# Side-chain preferences of a minibinder against a SocA domain protein

The target is a type II toxin-antitoxin system antitoxin SocA domain-containing protein from Bacteroidaceae.

Target sequence: MAIGLLNKNKIKLLSFEYLLYHFMIWYEEDQKISDTSHHKFLSEFSRLKALKLLFLVAAIQDDCQKDLLPIFDKFYAMQHGPVESDIYNAMVRDDFKYFRFQNRQTSFKEQVFSGFEEIENKRSLDNAIYLLKKANPKIVSYPAMELVDITHKWISWKSAYMVAQMLGKGSQLMPTDLIKNDHQFFTL

Starting minibinder: MDDDFDDLYKFFERAFREFLRKYGLTSDDFDPDDDDDPSGLASKVVRFLAEEGREFDEENDRR

Here is the predicted structure of the unmutated complex.
Amino acid sequence: MAIGLLNKNKIKLLSFEYLLYHFMIWYEEDQKISDTSHHKFLSEFSRLKALKLLFLVAAIQDDCQKDLLPIFDKFYAMQHGPVESDIYNAMVRDDFKYFRFQNRQTSFKEQVFSGFEEIENKRSLDNAIYLLKKANPKIVSYPAMELVDITHKWISWKSAYMVAQMLGKGSQLMPTDLIKNDHQFFTL
Amino acid sequence: MDDDFDDLYKFFERAFREFLRKYGLTSDDFDPDDDDDPSGLASKVVRFLAEEGREFDEENDRR
Repeated sequence: MAIGLLNKNKIKLLSFEYLLYHFMIWYEEDQKISDTSHHKFLSEFSRLKALKLLFLVAAIQDDCQKDLLPIFDKFYAMQHGPVESDIYNAMVRDDFKYFRFQNRQTSFKEQVFSGFEEIENKRSLDNAIYLLKKANPKIVSYPAMELVDITHKWISWKSAYMVAQMLGKGSQLMPTDLIKNDHQFFTL
Repeated sequence: MDDDFDDLYKFFERAFREFLRKYGLTSDDFDPDDDDDPSGLASKVVRFLAEEGREFDEENDRR
């Protein structure tokens, strides 16, 4: 039991870093950046922006209703949209292998991404990125607060956040099945 | 300015009060410091509001 939970958490963290790496490639293509230092991406991708894009890429479904919610199953409704609590805690604890997350920007801890070869479900991650890019090719370049506004349209966020507010809590779990069955929004 | 949002918010308030009344609950039955929700009660309210809110939005989103 505990070993299985630890493995699940490691898969979640590595999957997130894989997604973030591909957001970097996508962002730099969209912005026509050729700088190999990646400074513009790193300064652009705050914790908030990364967490909002994670929700959107995790929730988007293919034609068979498959998504990444089995991997990212701890979304809490907070004031600024859905937050995956394990990912947020890992950001705060500096638990990632390749990226470090600061208040306003991201930096590299390691740029040789050899651990990505260990991801067994890489195809599912690639497909989610493809689907999000198809749904809104510019979303990777949206300011964080516009991403927040998109996530605020989701009934799964609205209902969970309303319960948090009515109960005097800062956040409330968004049940995965409600996210999955929501009307999905990927634009303003 | 957004009448749809104000209407949804008021709808959620009424739905929450109805849930409490139906099950004989008050706000005291919820622990605001407990994020784990061990009884599952807060999650039941979330599910109830989400379903009611989806139906509300579908009726008003006719374009």

Every structure and outcome described here comes from a model's prediction rather than from experiment.

## The loop and helix 1

Trial 1 makes the edit P32T in a binder loop, where proline only grazes the target's L167 and K169. All told, the variant is predicted to bind more strongly, and it becomes the incumbent, the design on which further edits are made. T32 rests against K169, perhaps because removing the proline ring lets the loop settle closer.

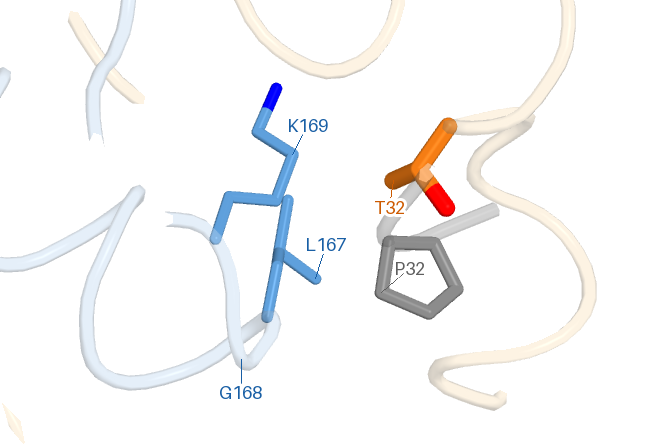
P32T beside target L167, G168 and K169, with the old side chain gray, the new one orange and target residues blue. Only one of the repeated predictions is pictured each time, with dashes for its possible hydrogen bonds; the text counts only contacts that most of the models share.

Trial 2 applies F5D/F12L to helix 1, where both phenylalanines touch target K158 and M162, F5 also reaching W157 and F12 reaching S159. The change helps predicted binding and is kept. L12 holds K158 and M162, while D5 merely brushes K158. Binder Y9 gains a hydrogen bond to target Q165, and binder E13 and F16 gain contacts with M162 and V163, respectively. Shedding bulk may reseat the helix, although neither edit can be credited alone.

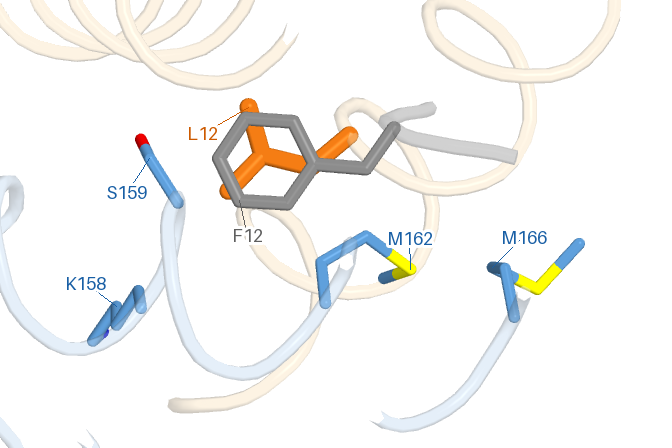
F12L among target K158, S159, M162 and M166.

## Contacts across the three helices

Trial 3 introduces L8I/E13D/D57K. Binder L8 lies against target K158 and E13 against M162 and M166, while D57 skims I155. With these edits installed, the binder is expected to prove equivalent, so the incumbent stays. K57 reaches target I155, F185 and F186, and I8 keeps K158, but the shorter D13 loses M166 and the bond to Q165 disappears. Gains and losses may cancel.

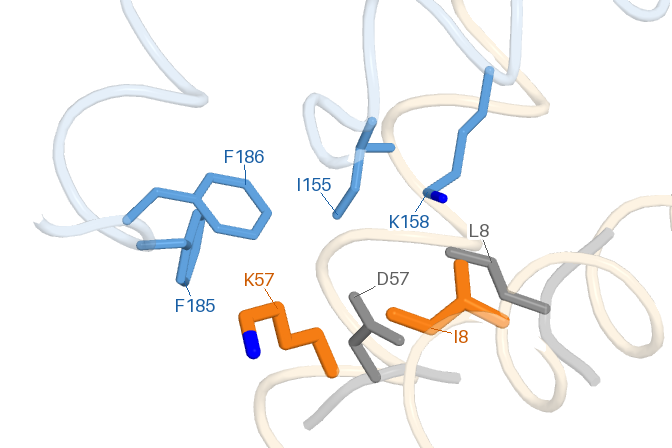
D57K and L8I with target I155, K158, F185 and F186.

Trial 4 tests F30V/A42G. F30 in helix 2 contacts target L167, and A42 in helix 3 hardly meets target V163 and Q172. The variant's predicted affinity is maintained, and the incumbent stands. V30 still touches L167, G42 grazes Q172, and binder D31 gains a salt bridge to target K169. An aromatic ring seems dispensable at position 30.

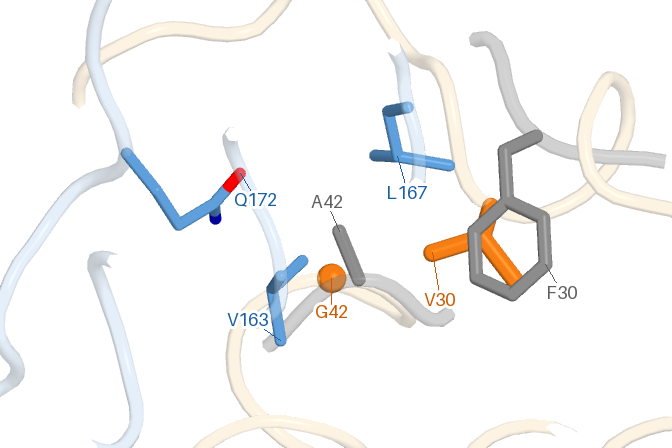
F30V and A42G near target V163, L167 and Q172.

Trial 5 combines F30H/V46E/A50G. F30 touches target L167, and V46 nestles among target S159, A160, V163, Q172 and P175. A50 meets target L178 and makes a backbone hydrogen bond to S159. The combination is a large predicted loss for binding and is discarded. No reliable bound arrangement emerges. Burying a charge at position 46 and loosening the helix with glycine are plausible causes, but the edits are not separated.

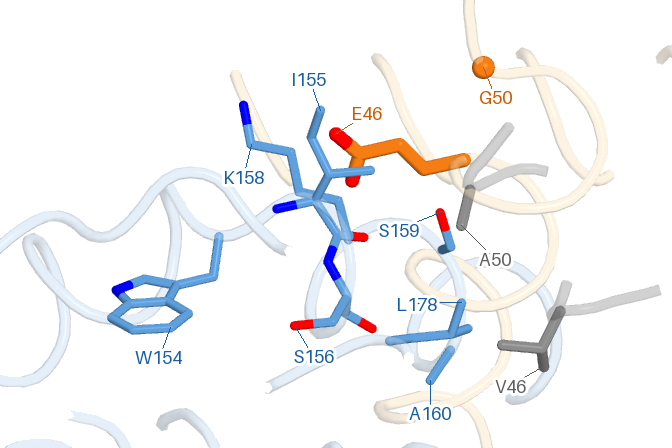
V46E and A50G laid onto the incumbent's pose, near target I155, S156, S159, A160 and L178.

Trial 6 makes R17E/G53S, where R17 leans on target M166 and G53 lies at the edge of contact with I155. The pair pushes predicted binding downward and is dropped. S53 now presses on I155, but E17 has no stable partner, and helix 1 loses contacts with target K158, M162 and Q165. That loosening may outweigh what serine adds.

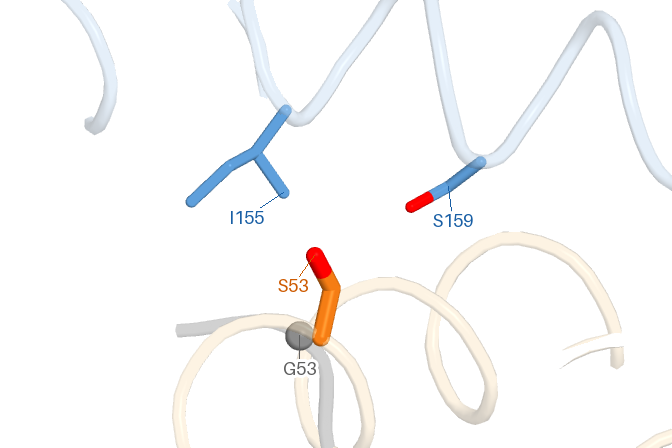
G53S beside target I155 and S159.

Trial 7 introduces L8Q/V45F/R54K. L8 touches target K158, V45 touches V163, and R54 donates a hydrogen bond to the target backbone at N181. All told, the variant is predicted to bind far more weakly, leaving the incumbent in place. K54 loses that bond, Q8 shifts to target M162, and binder Y9 releases M162 and Q165. F45 still meets V163, but its bulk may displace the binder; any of the edits could contribute.

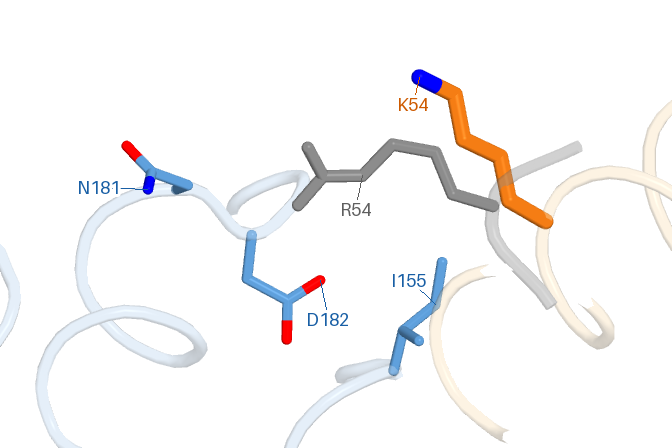
R54K with target I155, N181 and D182.

Trial 8 applies L12M/F16I to helix 1, where L12 covers target K158 and M162, and F16 covers V163, M166 and L167. The change severely hurts predicted binding and is not kept. The variant cannot be placed on the target with confidence. Possibly the smaller, branched isoleucine cannot span the hydrophobic surface under the ring, although methionine may share the blame.

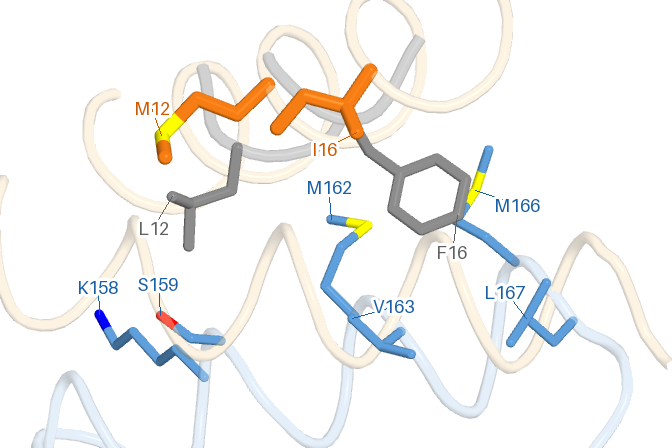
F16I and L12M overlaid on the incumbent's pose, with target K158, M162, V163, M166 and L167.

Trial 9 tests Y9W/V46A/R54I. Y9 contacts target M162 and bonds to Q165, V46 fills the site around target A160 and V163, and R54 bonds to target N181. With these edits, the binder is expected to be far inferior, and the incumbent remains. The bound position is too uncertain to assign contacts. Alanine may underfill the valine site, and an isoleucine side chain cannot form a hydrogen bond.

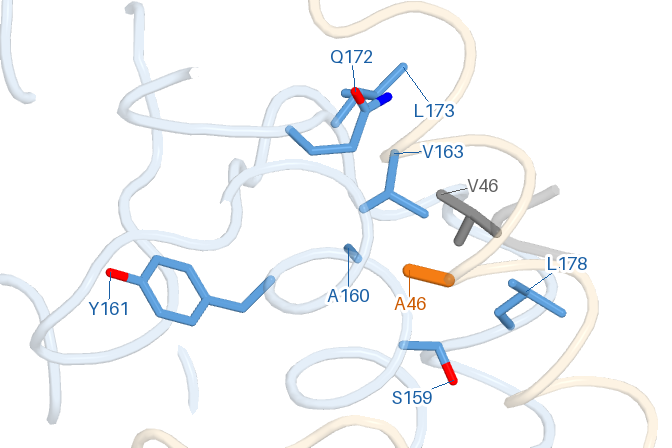
V46A placed on the incumbent's pose, among target S159, A160, V163, Q172 and L178.

## Helix 3 and the surface around target I155

Trial 10 makes D57M alone, replacing an aspartate that scarcely reaches target I155. Computed affinity is maintained, so the edit is not adopted. M57 lies against target F185, a suitable partner for a nonpolar chain. Binder F16 loses target V163 and T32 loses K169, however, which may offset the gain.

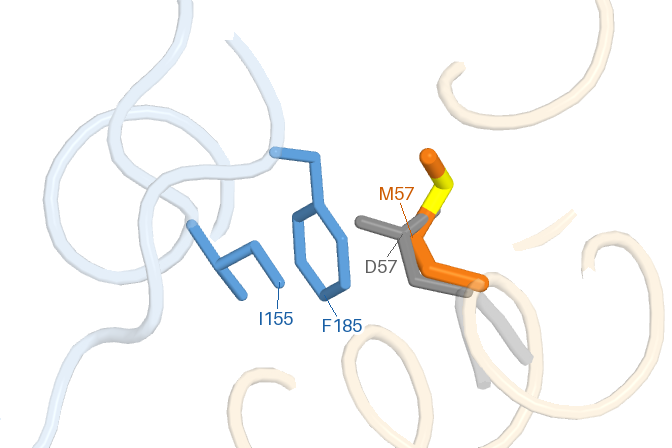
D57M beside target I155 and F185.

Trial 11 makes A50L alone, at the alanine that touches target L178 and bonds through its backbone to S159. The edit is a predicted loss for binding and is set aside. L50 retains both interactions and adds target I155 and S156, but binder V46 and R47 leave target P175 and the Q165 bond breaks. In this background, accommodating leucine may cost more elsewhere than it gains locally.

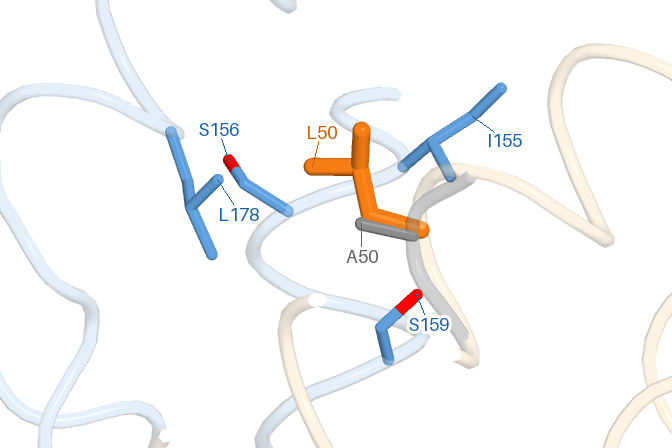
A50L among target I155, S156, S159 and L178.

## The target helix from K158 to L167 and its flanks

Trial 12 pairs F30V/D57E, altering the contact with target L167 and the faint one with I155. The pair moves predicted binding essentially nowhere, and the incumbent stays. V30 keeps L167, while E57 only skims I155 and K158. Binder D31 and D35 form salt bridges with target K169, perhaps balancing contacts lost along helix 1.

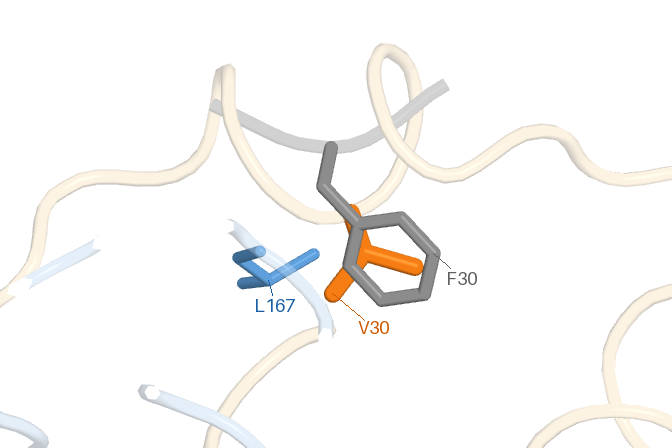
F30V beside target L167.

Trial 13 introduces L8Y/Y9L, where L8 meets target K158 and Y9 meets M162 and bonds to Q165. All told, the variant is predicted to bind no differently and is not retained. Y8 and L9 keep K158 and M162, respectively. Leucine cannot reproduce the Q165 bond, which suggests that nonpolar contact matters more at position 9.

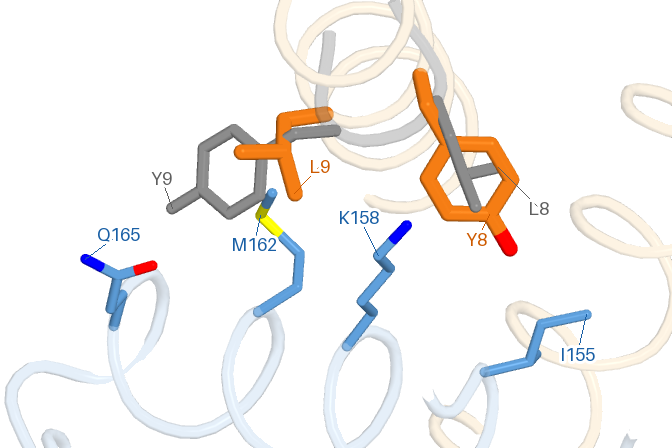
Y9L and L8Y with target I155, K158, M162 and Q165.

Trial 14 combines G40S/A50L/D57M. The loop residue G40 has no lasting target contact, A50 engages target S159 and L178, and D57 brushes I155. The change helps predicted binding, and all three edits enter the incumbent. L50 again adds I155 and S156, and M57 meets F185. S40 stays off the target, but binder D35 gains a salt bridge to target K169, D36 a hydrogen bond to Y76, and P38 a contact with L173. Since neither A50L nor D57M helps alone, serine may organize the loop, or the edits may cooperate.

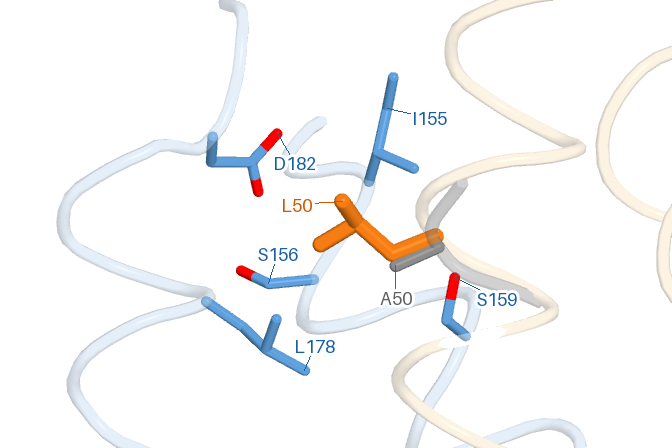
A50L with target I155, S156, S159, L178 and D182.

Trial 15 tests Y9W/R54Q. Y9 now touches target K158 and M162 and bonds to Q165, while R54 bonds to the target backbone at N181. The pair is a predicted gain for binding and is carried forward. W9 gives up the Q165 bond but adds target Y161, and Q54 preserves the N181 bond. The broader ring plausibly improves packing, though its effect is not isolated. Its presence here points to V46A or R54I as the likelier problem in trial 9.

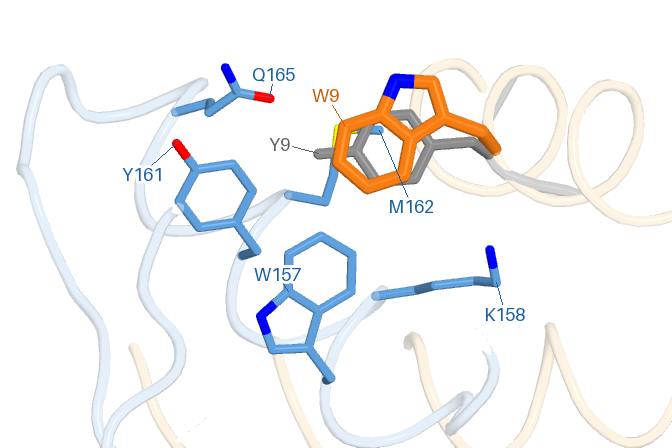
Y9W among target W157, K158, Y161, M162 and Q165.

Trial 16 applies L12Y/R17G, where L12 rests on target K158 and M162, and R17 on M166. The pair pushes predicted binding downward and is rejected. Y12 adds target S159, but binder L50 loses its backbone bond to that serine, and neither G17 nor E13 holds M166. The ring may crowd S159, while glycine removes a contacting side chain and may destabilize the helix.

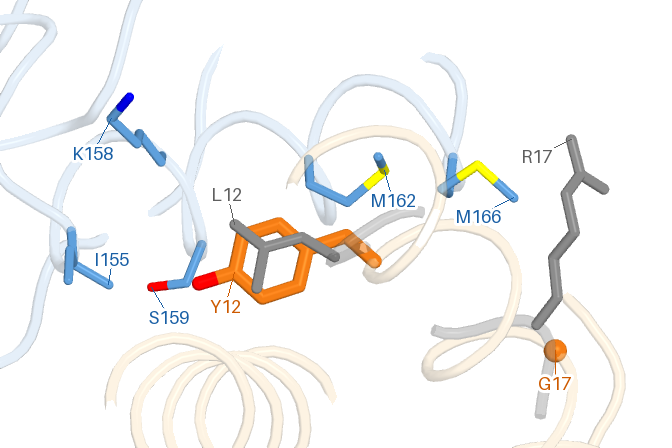
L12Y and R17G with target I155, K158, S159, M162 and M166.

## The assembled interface

The best design is that of trial 15, carrying F5D/Y9W/F12L/P32T/G40S/A50L/R54Q/D57M. It is predicted to bind far better than the starting design, with a confidently modelled interface.

Final sequence: MDDDDDDLWKFLERAFREFLRKYGLTSDDFDTDDDDDPSSLASKVVRFLLEEGQEFMEENDRR

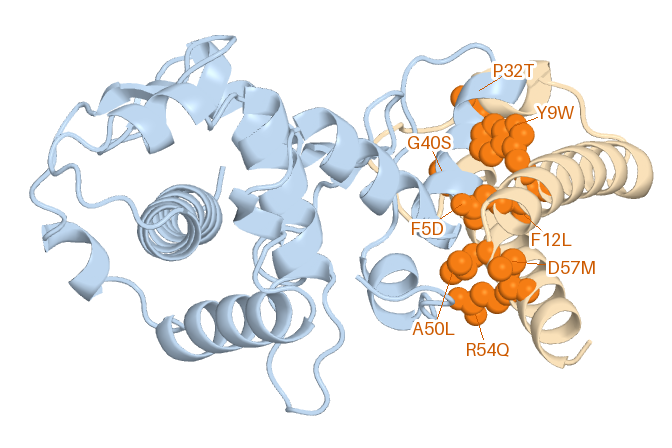
The whole final complex, with the target pale blue, the binder pale orange and side chains that differ from the start as orange spheres.

The predictions favor hydrophobic coverage of the target helix from K158 to L167. Binder helix 1 supplies a large ring at position 9, leucine at 12 and phenylalanine at 16, with the long chains of E13 and R17 lying on target M166. Helix 3 supplies compact valines at 45 and 46 around target V163. Its L50 and M57 extend coverage toward target I155 and F185, but show a benefit only when introduced together with G40S.

Around this core, the predictions favor polar partners. Arginine or glutamine at binder position 54 donates a hydrogen bond to the target backbone at N181. In the final model, binder D5 pairs with target K153 and K158, D35 with K169, and R47 with D177. Binder positions 8 and 30 accept other hydrophobic residues, and 57 tolerates either charge.

The predictions argue against charging or shrinking V46, enlarging V45, removing the F16 ring, replacing R17 with glutamate or glycine, placing a ring at 12, or losing the bond from 54. Each of these cautions is an inference from edits made in combination.